Side-chain replacements in an antibody Fv designed against a bacterial ferredoxin

The starting design is an antibody Fv modelled with loops from both chains resting on a bacterial ferredoxin.

Target sequence: MKVPVIEASDCILCEVCSEVAPSVFQLSDLGYVEIIEMSNYPENEINEAIKNCPKDCISWKEEPL

Starting design: VH: QVQLVQSGAEVKKPGSSVKVSCKASGGSINEGIFSWVRQAPGQGLEWMGWIFHPLGKTNYAQKFQGRVIITADESSNTAYMELNSLKSEDTAVYYCAKNELTYNPSGRLTFEGGLAIWGQGTMVTVSS VL: DIVLTQTPLSLPVSLGDQASISCRSSQSLVYPYGPTHLHWYLQKPGQSPKLLIYKVSNRDSGVPDRFSGSGSGTDFTLKISRVEAEDLGVYFCSQRDYDAEITFGAGTKLELK

Computed backbone of the complex, before any changes:
Amino acid sequence: MKVPVIEASDCILCEVCSEVAPSVFQLSDLGYVEIIEMSNYPENEINEAIKNCPKDCISWKEEPL
Amino acid sequence: QVQLVQSGAEVKKPGSSVKVSCKASGGSINEGIFSWVRQAPGQGLEWMGWIFHPLGKTNYAQKFQGRVIITADESSNTAYMELNSLKSEDTAVYYCAKNELTYNPSGRLTFEGGLAIWGQGTMVTVSS
Amino acid sequence: DIVLTQTPLSLPVSLGDQASISCRSSQSLVYPYGPTHLHWYLQKPGQSPKLLIYKVSNRDSGVPDRFSGSGSGTDFTLKISRVEAEDLGVYFCSQRDYDAEITFGAGTKLELK
Repeated sequence: MKVPVIEASDCILCEVCSEVAPSVFQLSDLGYVEIIEMSNYPENEINEAIKNCPKDCISWKEEPL
Repeated sequence: QVQLVQSGAEVKKPGSSVKVSCKASGGSINEGIFSWVRQAPGQGLEWMGWIFHPLGKTNYAQKFQGRVIITADESSNTAYMELNSLKSEDTAVYYCAKNELTYNPSGRLTFEGGLAIWGQGTMVTVSS
Repeated sequence: DIVLTQTPLSLPVSLGDQASISCRSSQSLVYPYGPTHLHWYLQKPGQSPKLLIYKVSNRDSGVPDRFSGSGSGTDFTLKISRVEAEDLGVYFCSQRDYDAEITFGAGTKLELK
């Protein structure tokens, strides 16, 4: 099973990922991007967020089932 | 409501540095993005850079890259802008300003996008 | 850098007039995702700038509804339906690009005839 991850240190807070995949990428109370935990990640939306991140902050990581 | 109170006016010689402070009250330095904007006498506004303290992330305007250092200190709830190698054309009022977090129609947090809250400004005069 | 060109640079008015201020971007501010970050500020004499309109057309809290913003692409407009004395000052447009860099227009001074 693969899950999305974000490298926060590279993020410029553009909100592109939260506009592309709002069920997955959301701002915390402090304004940094969090990934919402869920059992099934929408691959098409996440792949689009990866493609459009100006700083290439988002990738897939393999997780144990 | 968040308020931003800046340090007092400074007179500097060419080649020196200045460090302007911006103390937040009614909110945290950890909330939102803090920008520094300057205005030379009789001129328009010029963005210098911003800091997002929770991630230690800064973004500097190309014109100031290498001369400006923007920092924040959580314990004093204060942001700082340091401008090095001062020249007479750096004479200006220096403002700190921040955006706000707000809710979009879907009920999710987003940055308002504009600089909603401004400090009172700090006059920095560079002369020999 | 994205250049914002404001016209006019000076706008003399009588109280009660409608006023219209233009901001033109050197390139489109429409991006594949997300809103257009075109904002308007008012700076009254001796004061810090104050946010009026964010993301093209949204009034900031406490801004009277006589202020409205519109536009898309490269052309944006701020309108004041009935100018009041408290509206006098310098108006700036600003933008934030896809790389989160900010630029401002040169300003439009709204002043009495």

Binder residues carry H: (heavy chain) or L: (light chain) and are numbered sequentially along each chain; residues without a prefix are the target's. The heavy chain covers Ile12, Leu13 and the stretch from Leu30 to Tyr32, and reaches Glu15 with CDR-H3. The light chain meets Cys14, Val16, Val20, Glu48, Asn52 and Pro54. Each variant is compared with its parent, the best design up to that point. All structures and effects here come from computation, not from experiment.

1. What is the impact of H:E31Q, H:L55I and L:H37R together on binding strength? H:Glu31 in CDR-H1 grazes Leu30, H:Leu55 in CDR-H2 rests on Ala8 and Tyr32, and L:His37 in CDR-L1 has no lasting target contact. Predicted binding strength increases, and this variant becomes the parent. H:Gln31 stays clear of the target, H:Ile55 keeps the leucine's partners, and L:Arg37 forms a salt bridge with Glu15 and a hydrogen bond to the Cys14 backbone. A long, positive side chain suits this acidic spot, though the gain cannot be assigned to any one replacement.

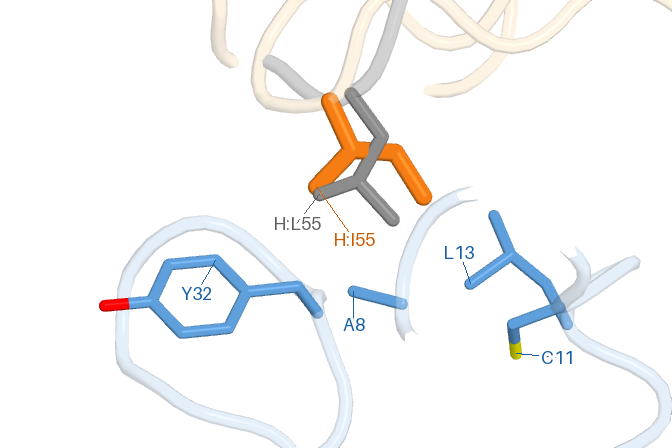
H:L55I beside Ala8, Leu13 and Tyr32, with the old side chain gray, the new one orange and the target's residues blue. The close-ups each come from a single predicted structure, whose polar contacts are dashed; the discussion ignores those that don't recur across predictions.

2. If the H:K57D variant were built, would it beat the parent at binding? H:Lys57 in CDR-H2 hydrogen-bonds to the backbone of Ser9. Probably not; it is predicted to fall far short. The variant has no reliable modelled placement on the target. Aspartate cannot donate lysine's hydrogen bond, and its negative charge may be unwelcome near Asp10.

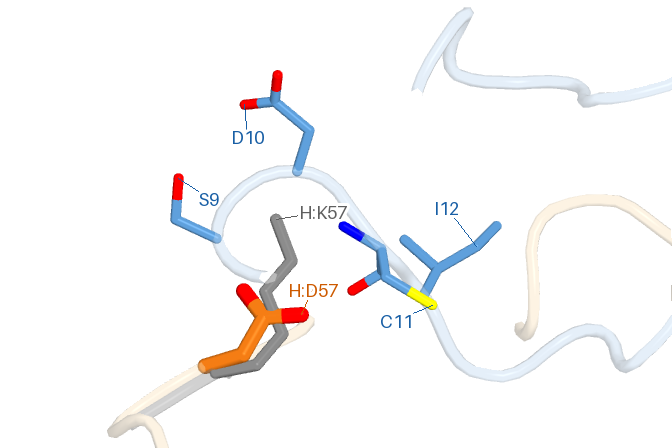
H:K57D, overlaid on the parent's pose, near Ser9, Asp10 and Cys11.

3. Does binding rise after H:F52Y? H:Phe52 in CDR-H2 lies against Leu13, Gly31 and Tyr32. No, predicted binding falls sharply. How the variant would sit is uncertain, so there are no new contacts to read. Tyrosine adds only a hydroxyl, which suggests that this site has no room or no partner for a polar tip.

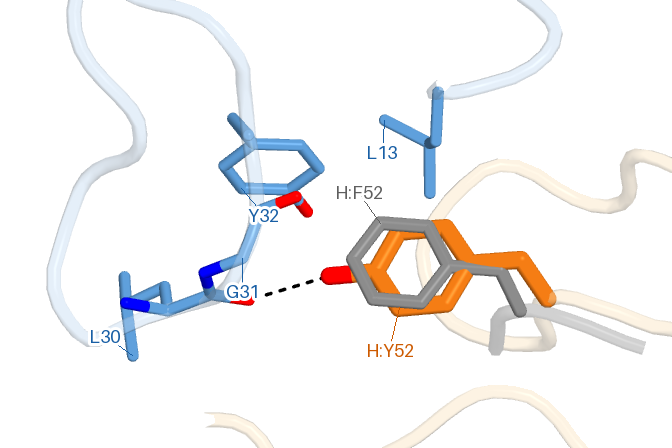
H:F52Y among Leu13, Leu30, Gly31 and Tyr32.

4. Do H:I55L, L:Y33F and L:A100Y together reduce affinity? H:Ile55 contacts Ala8 and Tyr32. L:Tyr33 in CDR-L1 lies across Val16, Val20, Glu48 and Asn52 and hydrogen-bonds to Glu48, while L:Ala100 in CDR-L3 touches Ile12. Yes, computed affinity decreases greatly, and no dependable binding arrangement emerges. Phenylalanine lacks the hydroxyl that bonds to Glu48, and a tyrosine may crowd Ile12, but the effects cannot be separated.

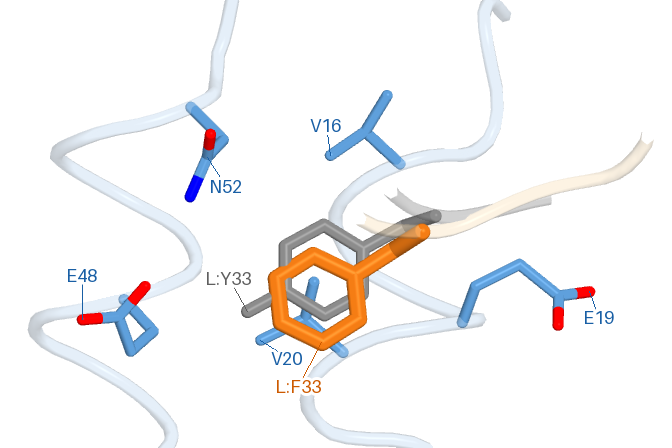
L:Y33F near Val16, Val20, Glu48 and Asn52.

5. Is H:L101F expected to enhance or reduce affinity? H:Leu101 in CDR-H3 sits against the target loop at Asp29 and Gly31. It is expected to reduce affinity by a large margin. The model cannot place this variant with any assurance. Both side chains are hydrophobic, so shape is the likely issue: a broad, rigid ring may not fit where leucine does.

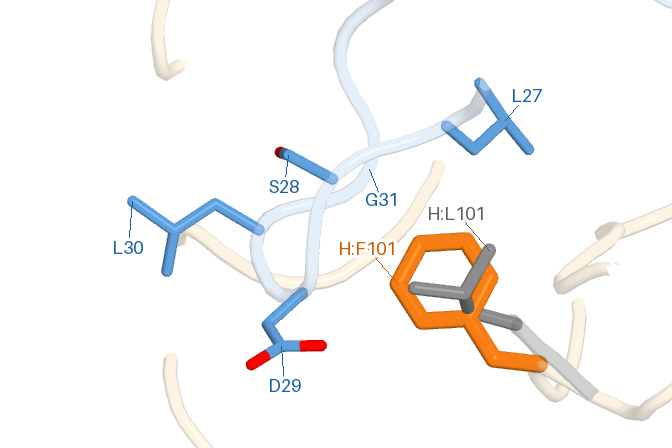
H:L101F beside Asp29, Leu30 and Gly31.

6. How does L:Y33V affect binding strength? L:Tyr33 spans Val16, Val20, Glu48 and Asn52, with its hydroxyl bonded to Glu48. Predicted binding strength decreases. L:Val33 still touches Val16 and Val20 but loses Glu48 and Asn52, and the salt bridge from L:Arg37 to Glu15 also disappears. Valine seems to supply the nonpolar part of tyrosine's role without its reach or its hydrogen bond.

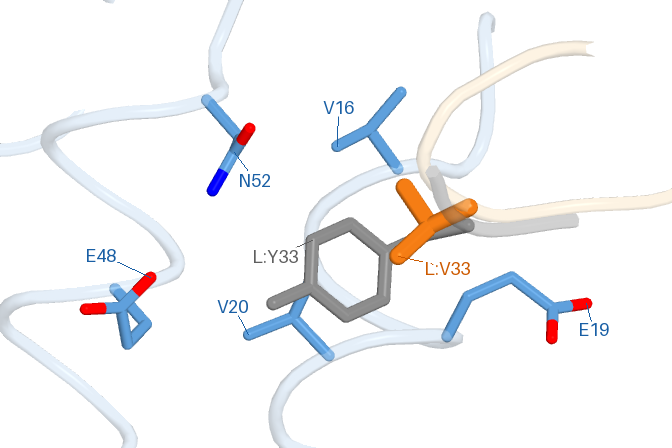
L:Y33V with Val16, Val20, Glu48 and Asn52.

7. Would an H:T110Q variant outdo the parent? H:Thr110 in CDR-H3 hydrogen-bonds to Glu15. Probably not; its predicted binding is weaker. Its position on the target is left in doubt, so contacts offer no explanation. Glutamine can also donate a hydrogen bond, but it may be too long and flexible for a space that suits compact threonine.

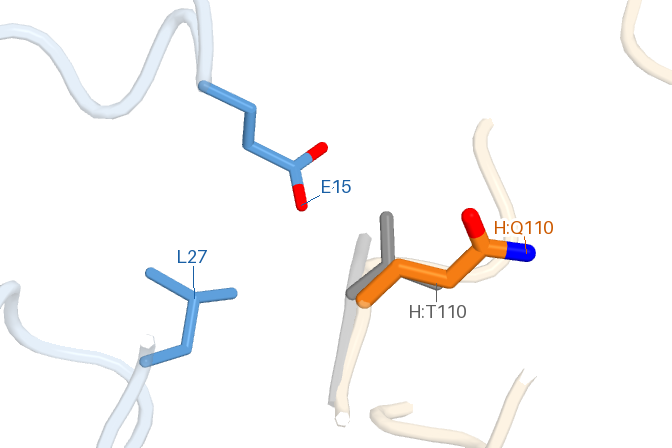
H:T110Q near Glu15 and Leu27.

8. Is there a rise in binding after L:G34V? L:Gly34 in CDR-L1 only brushes Glu19. Yes, predicted binding rises, and the replacement is carried forward. L:Val34 settles against Val16, plausibly adding hydrophobic contact where glycine has no side chain to offer. Elsewhere, H:Phe111 gains Leu13, and L:Arg96 and L:Tyr98 bond to the backbones of Ile12 and Asn52 respectively, although H:Thr110 loses its bond to Glu15.

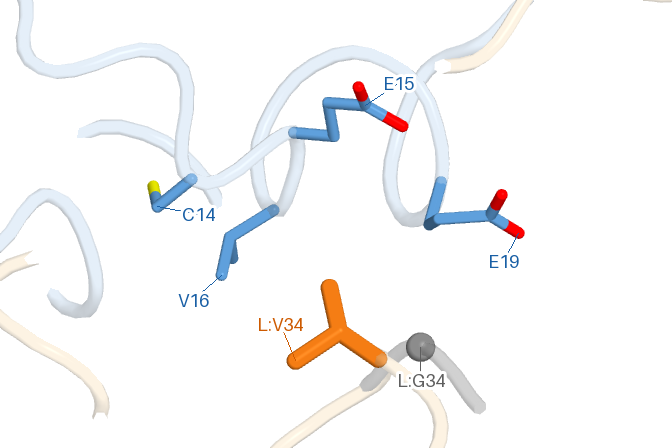
L:G34V beside Glu15, Val16 and Glu19.

9. Does H:P54L lower affinity for the target? H:Pro54 in CDR-H2 leans on Leu30. Yes, modelled affinity decreases. Yet H:Leu54 touches both Leu30 and Tyr32, and other heavy-chain residues gain contacts with Asp29 and Leu30. Against that, H:Lys57 loses its hydrogen bond to Ser9. Proline's ring may hold CDR-H2 in a shape that matters more than the added contact.

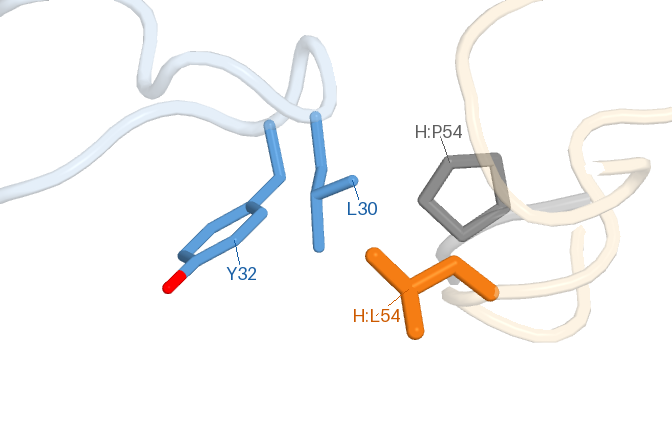
H:P54L next to Leu30 and Tyr32.

10. Should H:E112Y be expected to raise or lower affinity? H:Glu112 in CDR-H3 lies close to Glu15 and Glu19, which share its negative charge. It is expected to raise affinity, and the variant becomes the parent. H:Tyr112 rests against both glutamates and hydrogen-bonds to Glu19. The likely benefit is relief of charge repulsion, perhaps helped by the neutral ring's contacts.

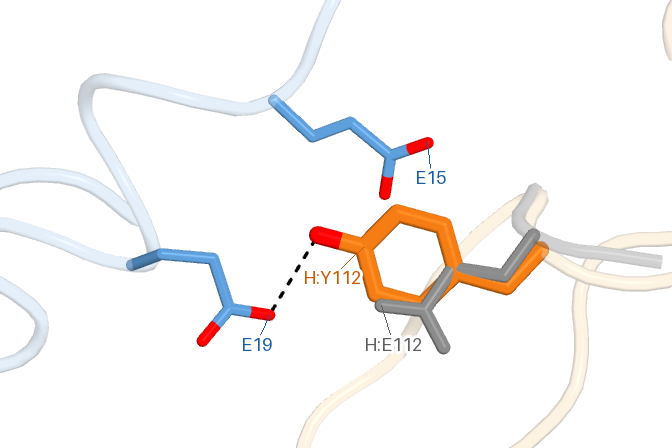
H:E112Y facing Glu15 and Glu19.

11. What does L:R96F do to binding strength? L:Arg96 in CDR-L3 hydrogen-bonds to the backbones of Ile12 and Leu13. Computed binding strength decreases. L:Phe96 finds no stable contact with the target, and H:Trp50 loses touch with Ile12. Although these target residues have hydrophobic side chains, what they present here is backbone, which appears to call for a hydrogen-bond donor.

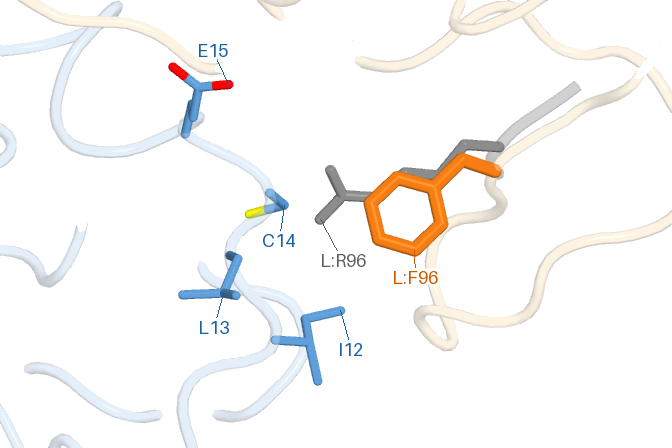
L:R96F near Ile12, Leu13 and Cys14.

12. If built, would the L:Y98F variant bind better than the parent? L:Tyr98 in CDR-L3 contacts Val16 and Pro54 and hydrogen-bonds to the Asn52 backbone. Most likely, yes; it is predicted to bind better and takes over as parent. L:Phe98 gives up that bond, keeps Val16 and Pro54, and adds Cys14, so a plain ring may seat better on this nonpolar patch. L:Asp99 also gains a salt bridge with Lys55, H:Leu109 meets Asp29, and H:Thr110 regains its bond to Glu15. Meanwhile, H:Tyr112 loses its Glu15 contact and its bond to Glu19.

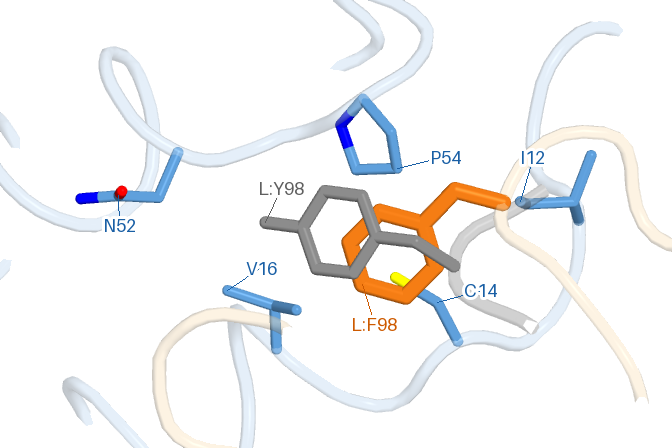
L:Y98F among Cys14, Val16, Asn52 and Pro54.

13. Does binding rise when H:P54V, H:K57D and L:V30Y are combined? H:Pro54 touches Leu30, H:Lys57 bonds to the Ser9 backbone, and L:Val30 in CDR-L1 has no regular target partner. No, predicted binding falls. H:Val54 keeps Leu30, H:Asp57 merely skims Ser9 and Cys11, and L:Tyr30 stays off the target. L:Arg37 also loses its bonds to Cys14 and Glu15. These lost polar interactions could explain the fall, though no replacement is isolated here.

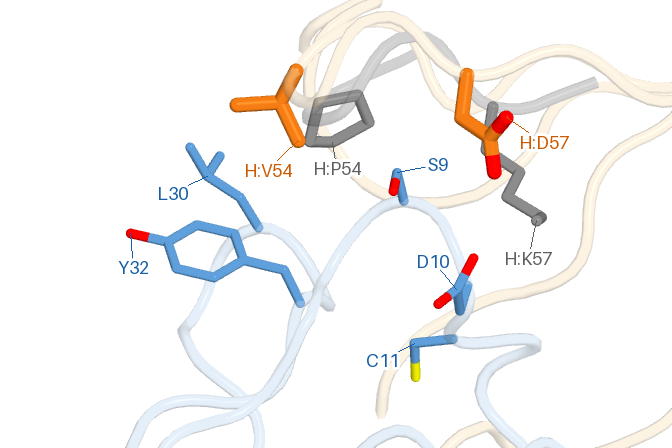
H:P54V and H:K57D with Ser9, Asp10, Leu30 and Tyr32.

14. Does L:D60F reduce the binder's affinity? L:Asp60 in CDR-L2 makes no consistent contact with the target. No, predicted affinity seems steady, and the parent is kept. L:Phe60 makes none either, while elsewhere H:Gln31 gains Leu30 and H:Phe111 loses Leu13. The position is probably too distant for even this large chemical change to matter.

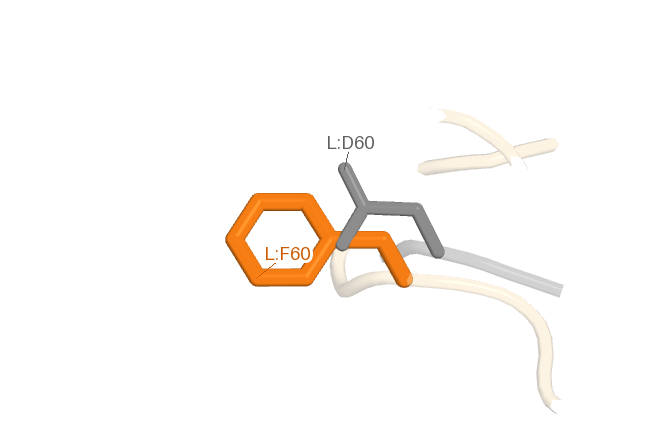
L:D60F, with no target residue close enough to be drawn.

15. Is H:F52G expected to strengthen or weaken binding? H:Phe52 now contacts Leu13, Leu30, Gly31 and Tyr32. It is expected to weaken binding severely. H:Gly52 holds on to none of them, and H:Thr110 loses its bond to Glu15; new contacts by H:Trp50, H:Leu101 and H:Tyr112 do not compensate. Together with H:F52Y, this suggests a site that needs filling and closely matches phenylalanine.

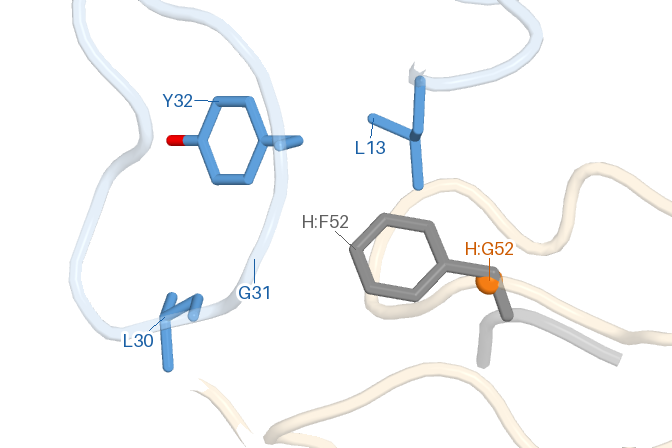
H:F52G among Leu13, Leu30, Gly31 and Tyr32.

16. What effect does L:A100G have on binding strength? The methyl group of L:Ala100 rests on Ile12. Predicted binding strength is essentially unaffected, so the parent stays. L:Gly100 only grazes Ile12, while L:Arg96 picks up a hydrogen bond to the Leu13 backbone. The methyl contact is apparently minor, or else offset by that bond.

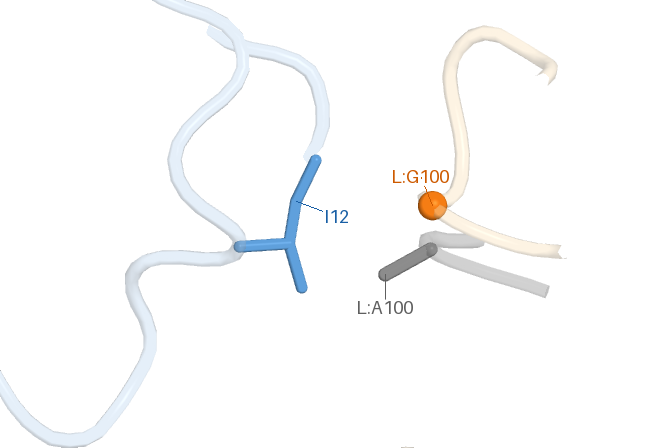
L:A100G beside Ile12.

17. Would a variant with H:H53P, H:K57D and L:A100G beat the parent? H:His53 in CDR-H2 has no persistent target contact, H:Lys57 bonds to the Ser9 backbone, and L:Ala100 touches Ile12. Probably not; it is predicted to fall short. H:Pro53 stays off the target, H:Asp57 touches Ser9 without the hydrogen bond, and L:Gly100 scarcely reaches Ile12. CDR-H3 loses contacts at Glu15, Asp29 and Leu30, though H:Tyr112 gains Glu15 and Glu19. Since L:A100G alone is neutral, suspicion falls on the heavy-chain pair, particularly H:K57D, which fares badly by itself.

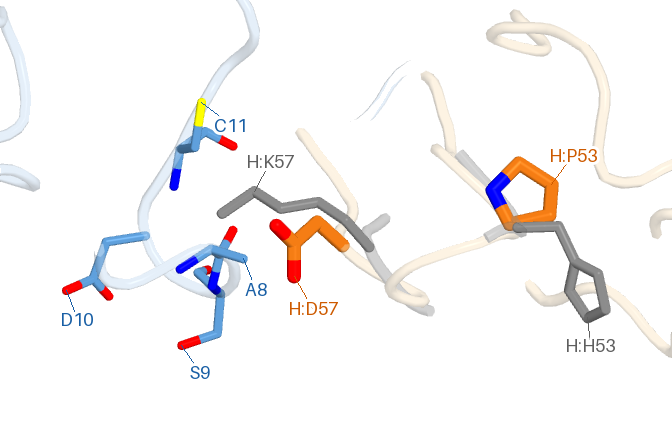
H:K57D and H:H53P near Ala8, Ser9, Asp10 and Cys11.

18. Does binding rise after H:N30L? H:Asn30 in CDR-H1 makes glancing contact with the target's Leu30. No, predicted binding stays about flat, and the replacement is not kept. H:Leu30 comes no more firmly into contact. A hydrophobic side chain presumably helps only if it gets close enough to bury some surface.

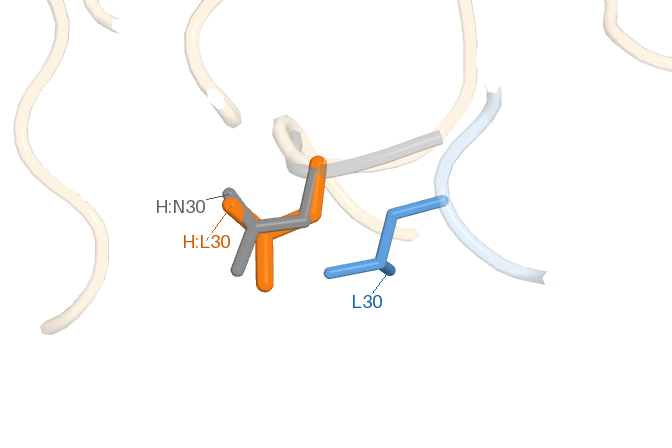
H:N30L near the target's Leu30.

The best design overall is variant 12, which carries H:E31Q, H:L55I, H:E112Y, L:G34V, L:H37R and L:Y98F. It is predicted to bind far better than the starting design, and its interface is modelled with confidence.

Final design: VH: QVQLVQSGAEVKKPGSSVKVSCKASGGSINQGIFSWVRQAPGQGLEWMGWIFHPIGKTNYAQKFQGRVIITADESSNTAYMELNSLKSEDTAVYYCAKNELTYNPSGRLTFYGGLAIWGQGTMVTVSS VL: DIVLTQTPLSLPVSLGDQASISCRSSQSLVYPYVPTRLHWYLQKPGQSPKLLIYKVSNRDSGVPDRFSGSGSGTDFTLKISRVEAEDLGVYFCSQRDFDAEITFGAGTKLELK

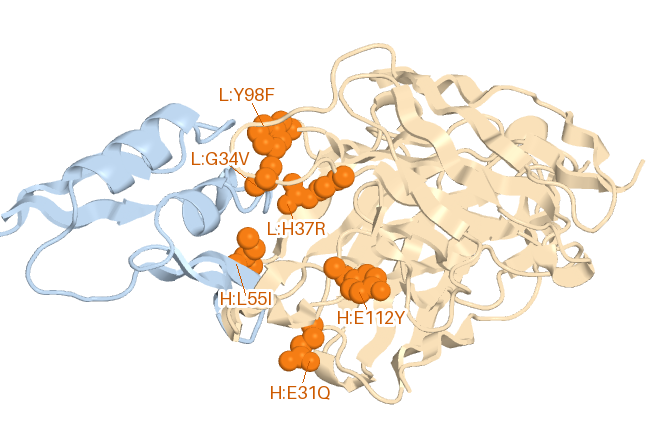
The whole final complex, with the target pale blue, the binder pale orange and the side chains that differ from the start as orange spheres.

On the heavy-chain side, the predictions favor closely fitted nonpolar residues around Leu13, Leu30, Gly31 and Tyr32: phenylalanine at H:52, proline at H:54 and leucine at H:101, with H:Phe111 contacting the same region. On the light-chain side, they favor valine at L:34 and phenylalanine at L:98 against Val16, and a tyrosine at L:33 that reaches Glu48 and Asn52.

Exposed backbone and acidic side chains appear to want hydrogen-bond donors: H:Lys57 for Ser9, L:Arg96 for Ile12, and compact H:Thr110 for Glu15. L:Arg37 engages both Cys14 and Glu15, though it is never tested alone. Near Glu15 and Glu19, neutral tyrosine is preferred to glutamate at H:112, even though it keeps no firm contact in the final model.

The predictions argue against acidic residues at H:57 or H:112, a hydroxyl or a gap at H:52, larger side chains at H:54, H:101 or H:110, a short one at L:33, and a nonpolar ring at L:96. The single replacements tried at H:30, L:60 and L:100 make little predicted difference.